Researcher: The binder covers a largely nonpolar surface on an SRPBCC family protein from Nocardia, made up of one face of a helix and the neighbouring loops and strands.

The target is MASTTVDTVVPAPRDVVYRLFAERDSLNAHLPVRITLRKPGAPEPSGVGAQYHVGLGGVGVTEETTDLVPGERVEYRIIAGAPVKRHVGTITLADAPGGTLVSYRMESEPSLPVPDKATELFLRALISPFLKAVKKAVAN

The starting design, a 67-residue minibinder, is QSEEELEEKVARARRLFRRFAAFFLANAEEELEEEGDGEDVEALRAVFAEFERAFTRYYRRRFRRRQ

Structure prediction before any mutation:
Amino acid sequence: MASTTVDTVVPAPRDVVYRLFAERDSLNAHLPVRITLRKPGAPEPSGVGAQYHVGLGGVGVTEETTDLVPGERVEYRIIAGAPVKRHVGTITLADAPGGTLVSYRMESEPSLPVPDKATELFLRALISPFLKAVKKAVAN
Amino acid sequence: QSEEELEEKVARARRLFRRFAAFFLANAEEELEEEGDGEDVEALRAVFAEFERAFTRYYRRRFRRRQ
Repeated sequence: MASTTVDTVVPAPRDVVYRLFAERDSLNAHLPVRITLRKPGAPEPSGVGAQYHVGLGGVGVTEETTDLVPGERVEYRIIAGAPVKRHVGTITLADAPGGTLVSYRMESEPSLPVPDKATELFLRALISPFLKAVKKAVAN
Repeated sequence: QSEEELEEKVARARRLFRRFAAFFLANAEEELEEEGDGEDVEALRAVFAEFERAFTRYYRRRFRRRQ
């Protein structure tokens, strides 16, 4: 089991930042992959139980939204598409000087014998561009 | 499906992973070089190579199963 957390301040109100993470397909213009809602959640399509495909051409992961606390928290898990036994993403938001403090945590147990330190580097490599994409999205 | 068709799907999946990996790796290498962590860059490249192999095996099984 490996985990990492990346913290950053995004210069936007918490409700704006929350929607970018909760409506997962809102970041498509800023990422090298396409996020597509494949199964709606409830009560809104982006609500708990929503399943997003993240990838290209039928290749990629399916992520299910497992918890939402408006303005505070988004949680999801991989349910298909990657060689992992378990992968959970958790985003928490708080007010901070300059905007919103975003804390993005990933916890992962790969299906192959990779050292935890190497997996942590990989997870950080995944998180950082998402956070950069969120910053780009609020700047315009 | 033929073995040739299967291997074409697998090769496409591997190319897509490599495209994905190049984007994320380039960003991470820039950040690690600014921190002076050259050994971490090599470890990160190795882990992406390991995940490419695992990803390729995963999609080979998945594409064979979907017949």

How does it sit?

Modeller: Both of its helices lie against that surface. All structures and outcomes here come from computer prediction, not from an assay. Each variant is compared with the template, meaning the best design so far.

Researcher: In helix 1, binder N27 hydrogen-bonds to target S128 and K132 and rests against P129. What does N27S do?

Modeller: It scores below the template. Serine keeps the bond to K132 but loses S128 and P129, and binder E31 loses its salt bridge to K132. Serine is probably too short to span the site.

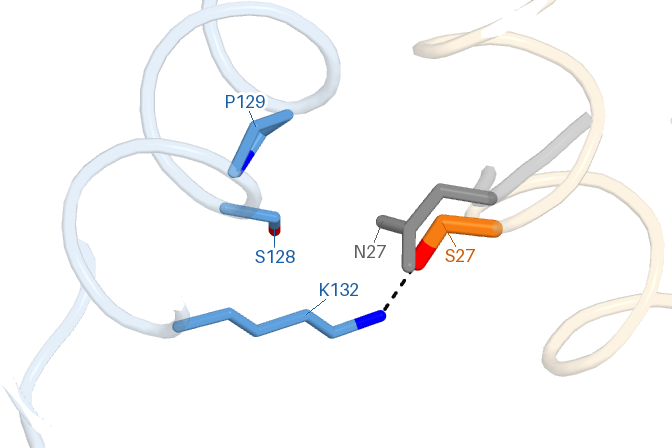
N27S beside target S128, P129 and K132, with the old side chain gray, the new one orange and target residues blue. These views use one predicted model apiece and draw its polar contacts as dashes; a bond that most other predictions lack is treated as absent in the text.

Researcher: Binder A13, earlier in that helix, touches target V59. What about A13D?

Modeller: The predicted loss is large. Aspartate still meets the valine, likely burying a charge against a nonpolar group. Binder F55 also shifts off that valine, and binder Y59 loses its hydrogen bonds to the target backbone.

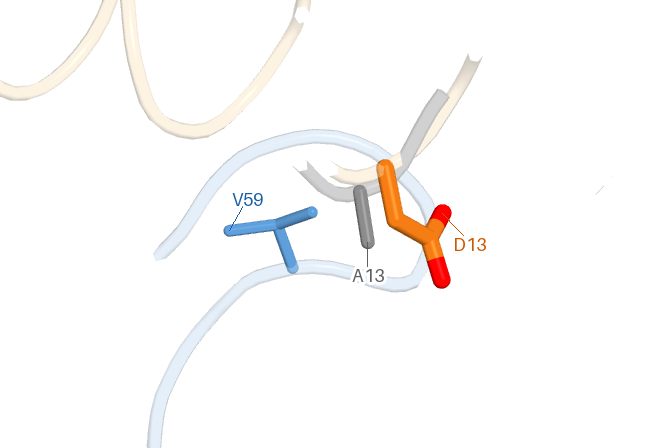
A13D with target V59.

Researcher: Binder E31 hydrogen-bonds to target S128 and forms a salt bridge with K132. How does E31A fare?

Modeller: Predicted affinity is lower. Alanine makes no lasting contact with the target, and the missing polar interactions are the simplest explanation.

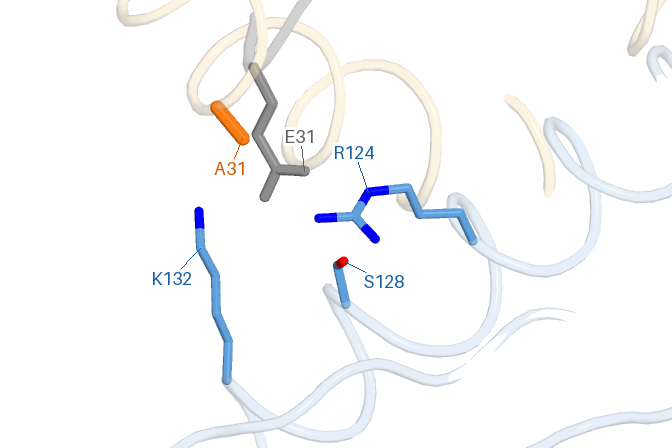
E31A with target R124, S128 and K132.

Researcher: In helix 2, binder Y59 lies against target V59 and G81 and hydrogen-bonds to the backbone of G60 and G81. And Y59F?

Modeller: That variant comes out behind in the prediction. The ring stays on the target valine, but without the hydroxyl the backbone bonds go, as does the G81 contact. The hydroxyl seems useful in this template.

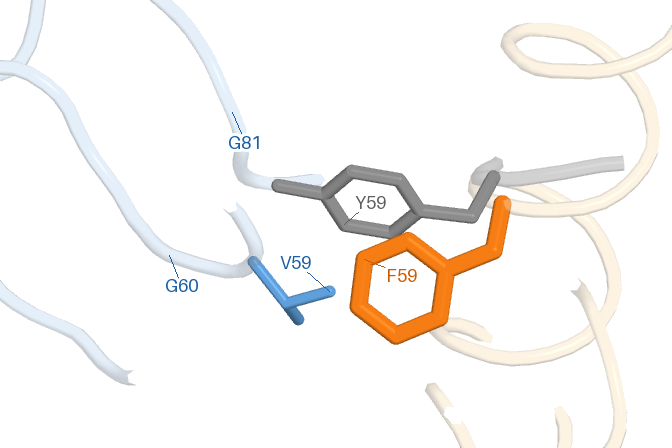
Y59F with target V59, G60 and G81.

Researcher: Now V47A, E50L and R61D together, all in helix 2. Binder V47 touches target A118 and F122, E50 only grazes target L112, and R61 has no stable contact.

Modeller: The combination is expected to enhance affinity and becomes the template. Binder A47 keeps only target A118, L50 meets target V114, and D61 stays clear. Binder R57 also settles against target L112. Replacing a charge with leucine beside a nonpolar loop may help, but no substitution can be credited individually.

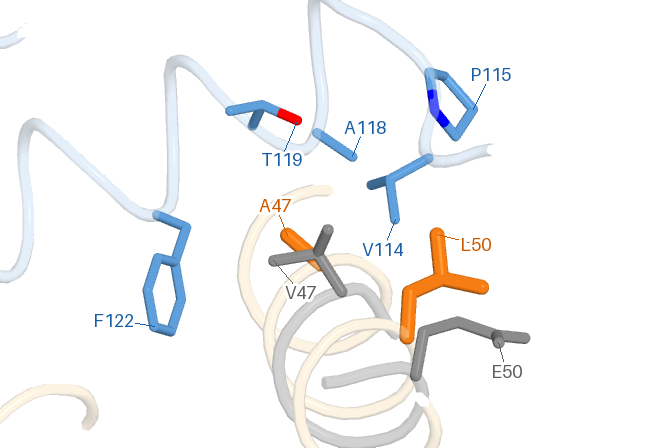
V47A and E50L with target V114, P115, A118, T119 and F122.

Researcher: Binder E31 still engages target S128 and K132 in this template. What happens with E31L?

Modeller: It scores far below the template. Leucine lies against target R124 instead, and binder N27 loses its bond to S128. Binder E30 picks up a salt bridge to K132, apparently without compensating. As with alanine, a nonpolar side chain cannot supply the polar bonds this site seems to favor.

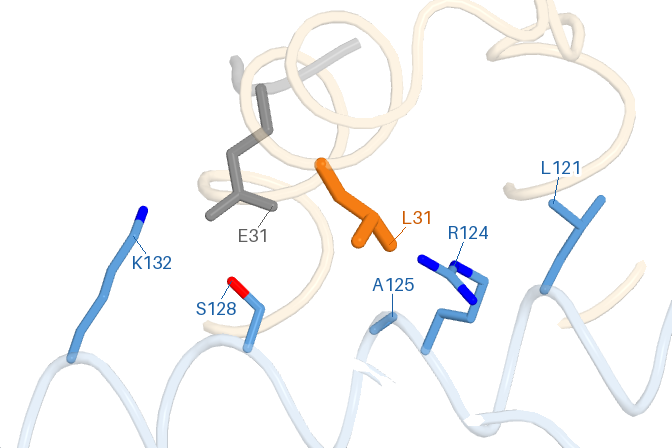
E31L with target L121, R124, A125, S128 and K132.

Researcher: Back at binder N27, with its contacts to target S128, P129 and K132, what about N27D?

Modeller: This is expected to reduce affinity. Aspartate gains a salt bridge to K132 but gives up S128 and P129, and binder E31 loses its own bond to S128. Asparagine can both donate and accept hydrogen bonds, which may suit this cluster better than another negative charge.

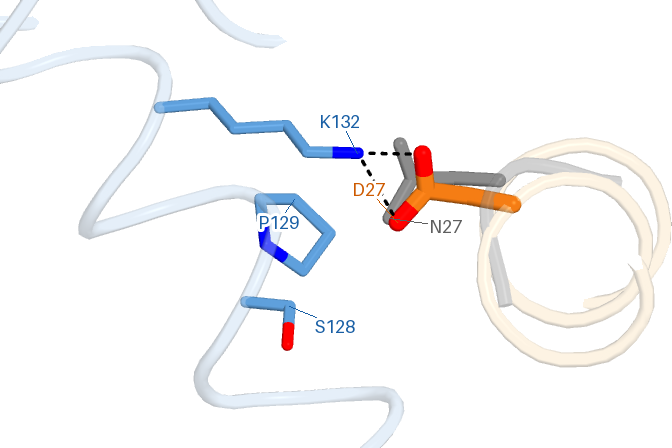
N27D with target S128, P129 and K132.

Researcher: Binder F23 sits against target P32 and P129. Does F23M change anything?

Modeller: It brings a predicted loss. Methionine holds P32 but not P129. A broad aromatic ring is probably better at covering both prolines than a narrow, flexible chain.

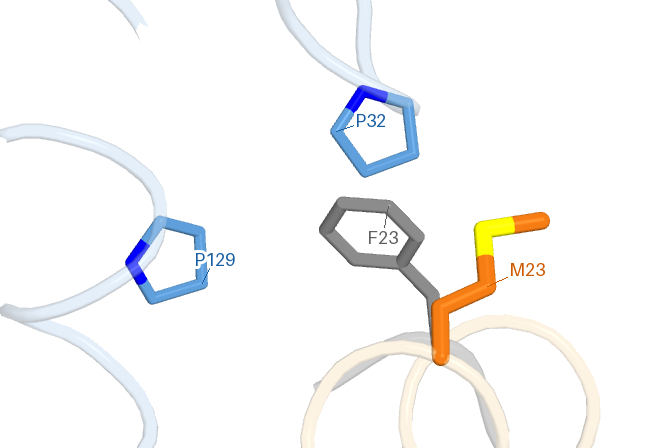
F23M with target P32 and P129.

Researcher: Binder R12, in helix 1, hydrogen-bonds to the backbone of target G57. How about R12F?

Modeller: The variant falls behind in the prediction. Phenylalanine contacts target V59, as does binder A13, but the backbone bond is gone. The added nonpolar contact apparently does not repay that.

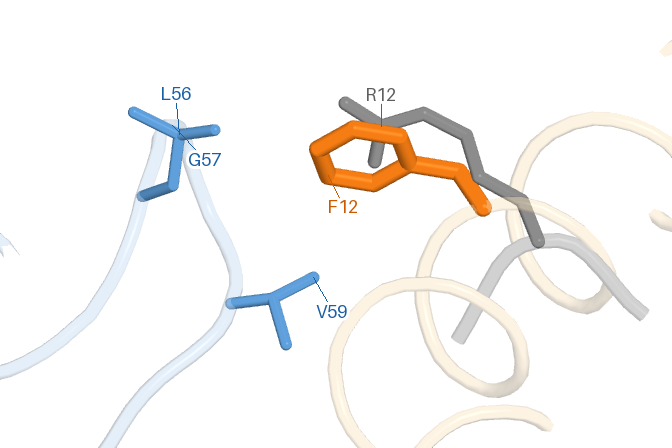
R12F with target L56, G57 and V59.

Researcher: Take F24Y, E31R and A47G together. Binder F24 nestles against target L126, P129 and F130, E31 bonds to S128 and K132, and A47 touches A118.

Modeller: Predicted affinity is much lower. Binder Y24 trades target F130 for A125, R31 puts a positive charge near target R124, and G47 hardly reaches A118. Repulsion and the lost salt bridge fit the other results at position 31, though the blame cannot be divided among these substitutions.

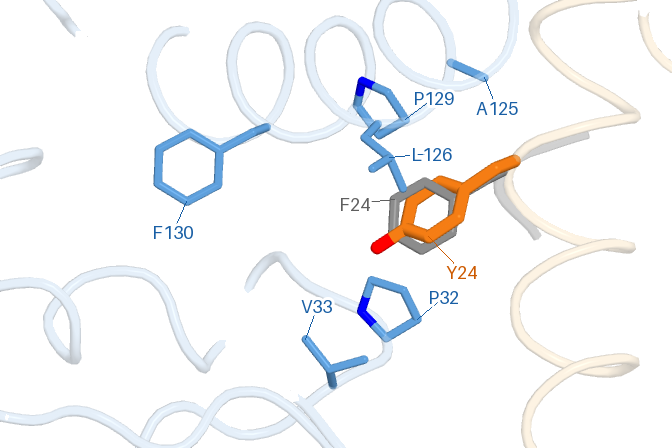
F24Y with target P32, V33, A125, L126, P129 and F130.

Researcher: Binder F20, in helix 1, contacts target V33, G55 and L56. What does F20I give?

Modeller: A predicted gain, so it becomes the template. Isoleucine keeps V33 and L56 while leaving G55, and a smaller, branched side chain may fit more easily here. Binder Y59 loses its backbone hydrogen bonds, so those are evidently not indispensable. The contacts alone do not explain the gain.

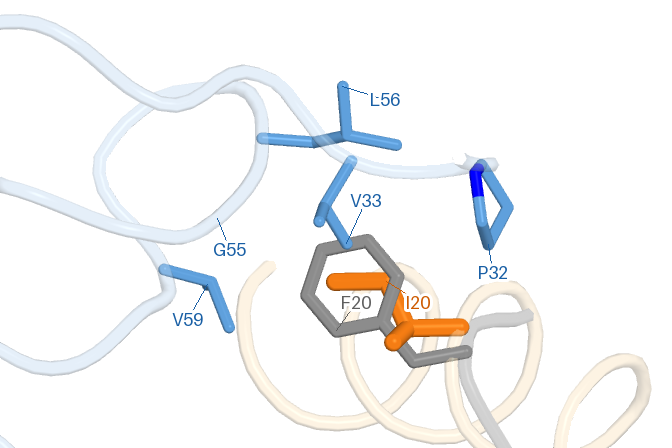
F20I with target P32, V33, G55, L56 and V59.

Researcher: In helix 2, binder F48 rests on target F122 and A125. And F48W?

Modeller: It comes out far behind in the prediction. Tryptophan keeps F122 but loses A125, while binder F51 loses target T119. Despite some new contacts elsewhere, the larger ring probably disturbs the fit against the target helix.

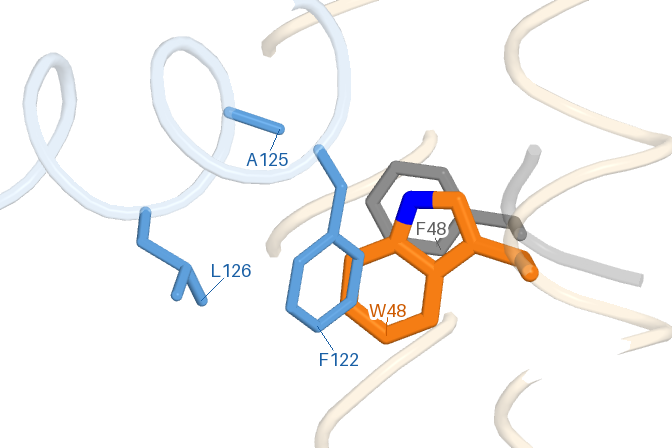
F48W with target F122, A125 and L126.

Researcher: Consider F24K, L44Y and F55K together. Binder F24 touches target P32, L126, P129 and F130, L44 touches L121, and F55 touches A82 and P83.

Modeller: The predicted loss is large, and the binder has no reliable placement, so new contacts cannot be described. Lysines in place of aromatic rings at nonpolar sites are a plausible cause, but the substitutions are not separated.

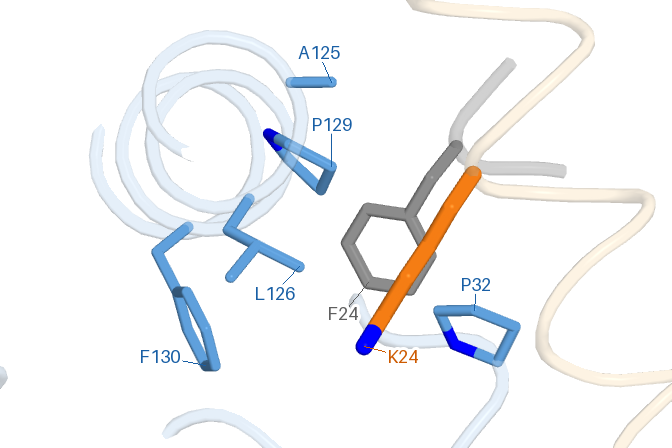
F24K with target P32, A125, L126, P129 and F130.

Researcher: Binder Y58, in helix 2, lies along target G81, A82 and P83 and hydrogen-bonds to the G81 backbone. What about Y58K?

Modeller: It scores about level with the template, which is retained. Lysine loses the hydrogen bond but covers the same residues, and binder F17 and D40 gain contacts elsewhere. Its long carbon chain may stand in for the ring.

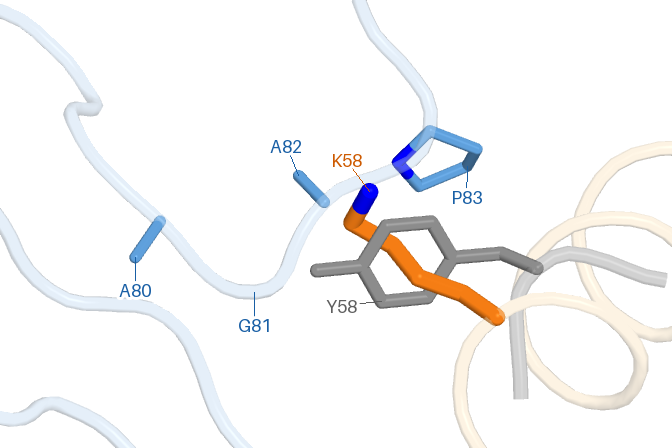
Y58K with target A80, G81, A82 and P83.

Researcher: Binder A43, also in helix 2, only brushes target L121. What does A43Y do?

Modeller: Predicted affinity is essentially unchanged, and the template stays. Tyrosine reaches target K117, while binder R57 leaves target L112. This looks like an edge position with room for bulk but little reward for it.

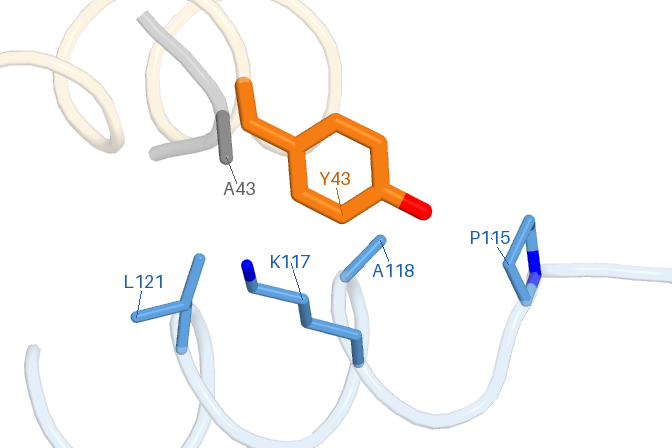
A43Y with target P115, K117, A118 and L121.

Researcher: Binder I20 touches target V33 and L56. How does I20T compare?

Modeller: The prediction is about even, so isoleucine stays. Threonine keeps only V33, but binder Y59 regains its bonds to the target backbone, perhaps offsetting that. Both side chains are branched and smaller than phenylalanine, which fits the idea that size matters here.

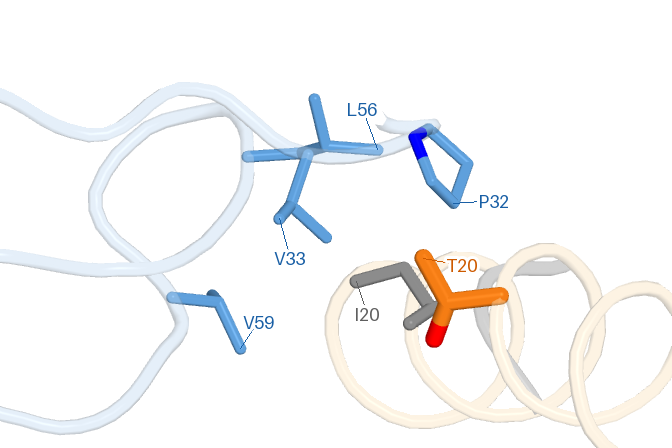
I20T with target P32, V33, L56 and V59.

Researcher: Binder R57, in helix 2, leans on target L112. And R57M?

Modeller: It scores above the template and is carried forward. Methionine keeps the L112 contact. It likely suits that leucine by offering a long, flexible side chain without a charge.

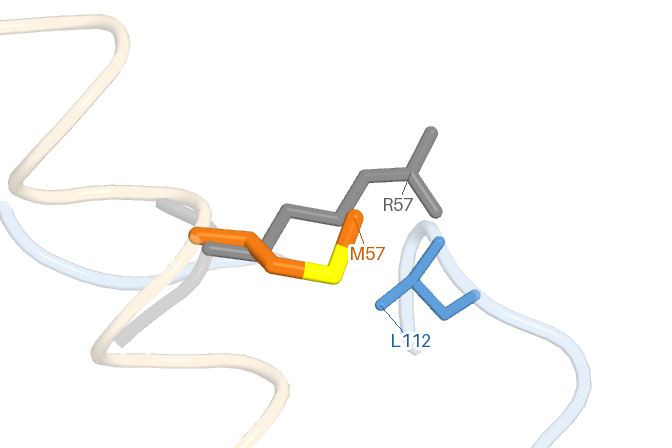
R57M with target L112.

Researcher: Which design is best overall?

Modeller: The one carrying F20I, V47A, E50L, R57M and R61D. It comes out far ahead of the starting design in the prediction, with a confidently modelled interface.

Its sequence is QSEEELEEKVARARRLFRRIAAFFLANAEEELEEEGDGEDVEALRAAFALFERAFTMYYRDRFRRRQ

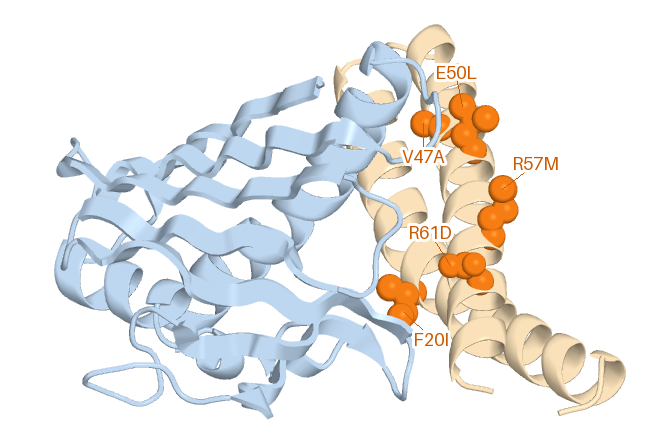
The whole final complex, with the target pale blue, the binder pale orange and side chains that differ from the start as orange spheres.

Researcher: So what does this target want from a binder?

Modeller: The predictions favor a nonpolar face with a polar cluster at its edge. In helix 1, binder F23 spans target P32 and P129, and F24 sits against L126 and F130. Binder position 20 does well with a modest, branched side chain beside target V33. At the edge, binder N27 and E31 are preferred for bonding to target S128 and K132.

In helix 2, binder F48 and F51 cover target F122, F55 lies on target A82 and P83, and M57 suits target L112. The roles of F24, F51 and F55 are inferred mainly from contacts, since none is changed alone. Binder position 59 prefers tyrosine to phenylalanine, at least in the starting design, while position 43 tolerates tyrosine and position 58 lysine.

The predictions argue against putting aspartate at binder position 13 beside target V59, enlarging F48 to tryptophan, or swapping F23 for methionine. They also disfavor trading the polar bonds of binder R12 or E31 for nonpolar contact, and replacing N27 with serine or aspartate.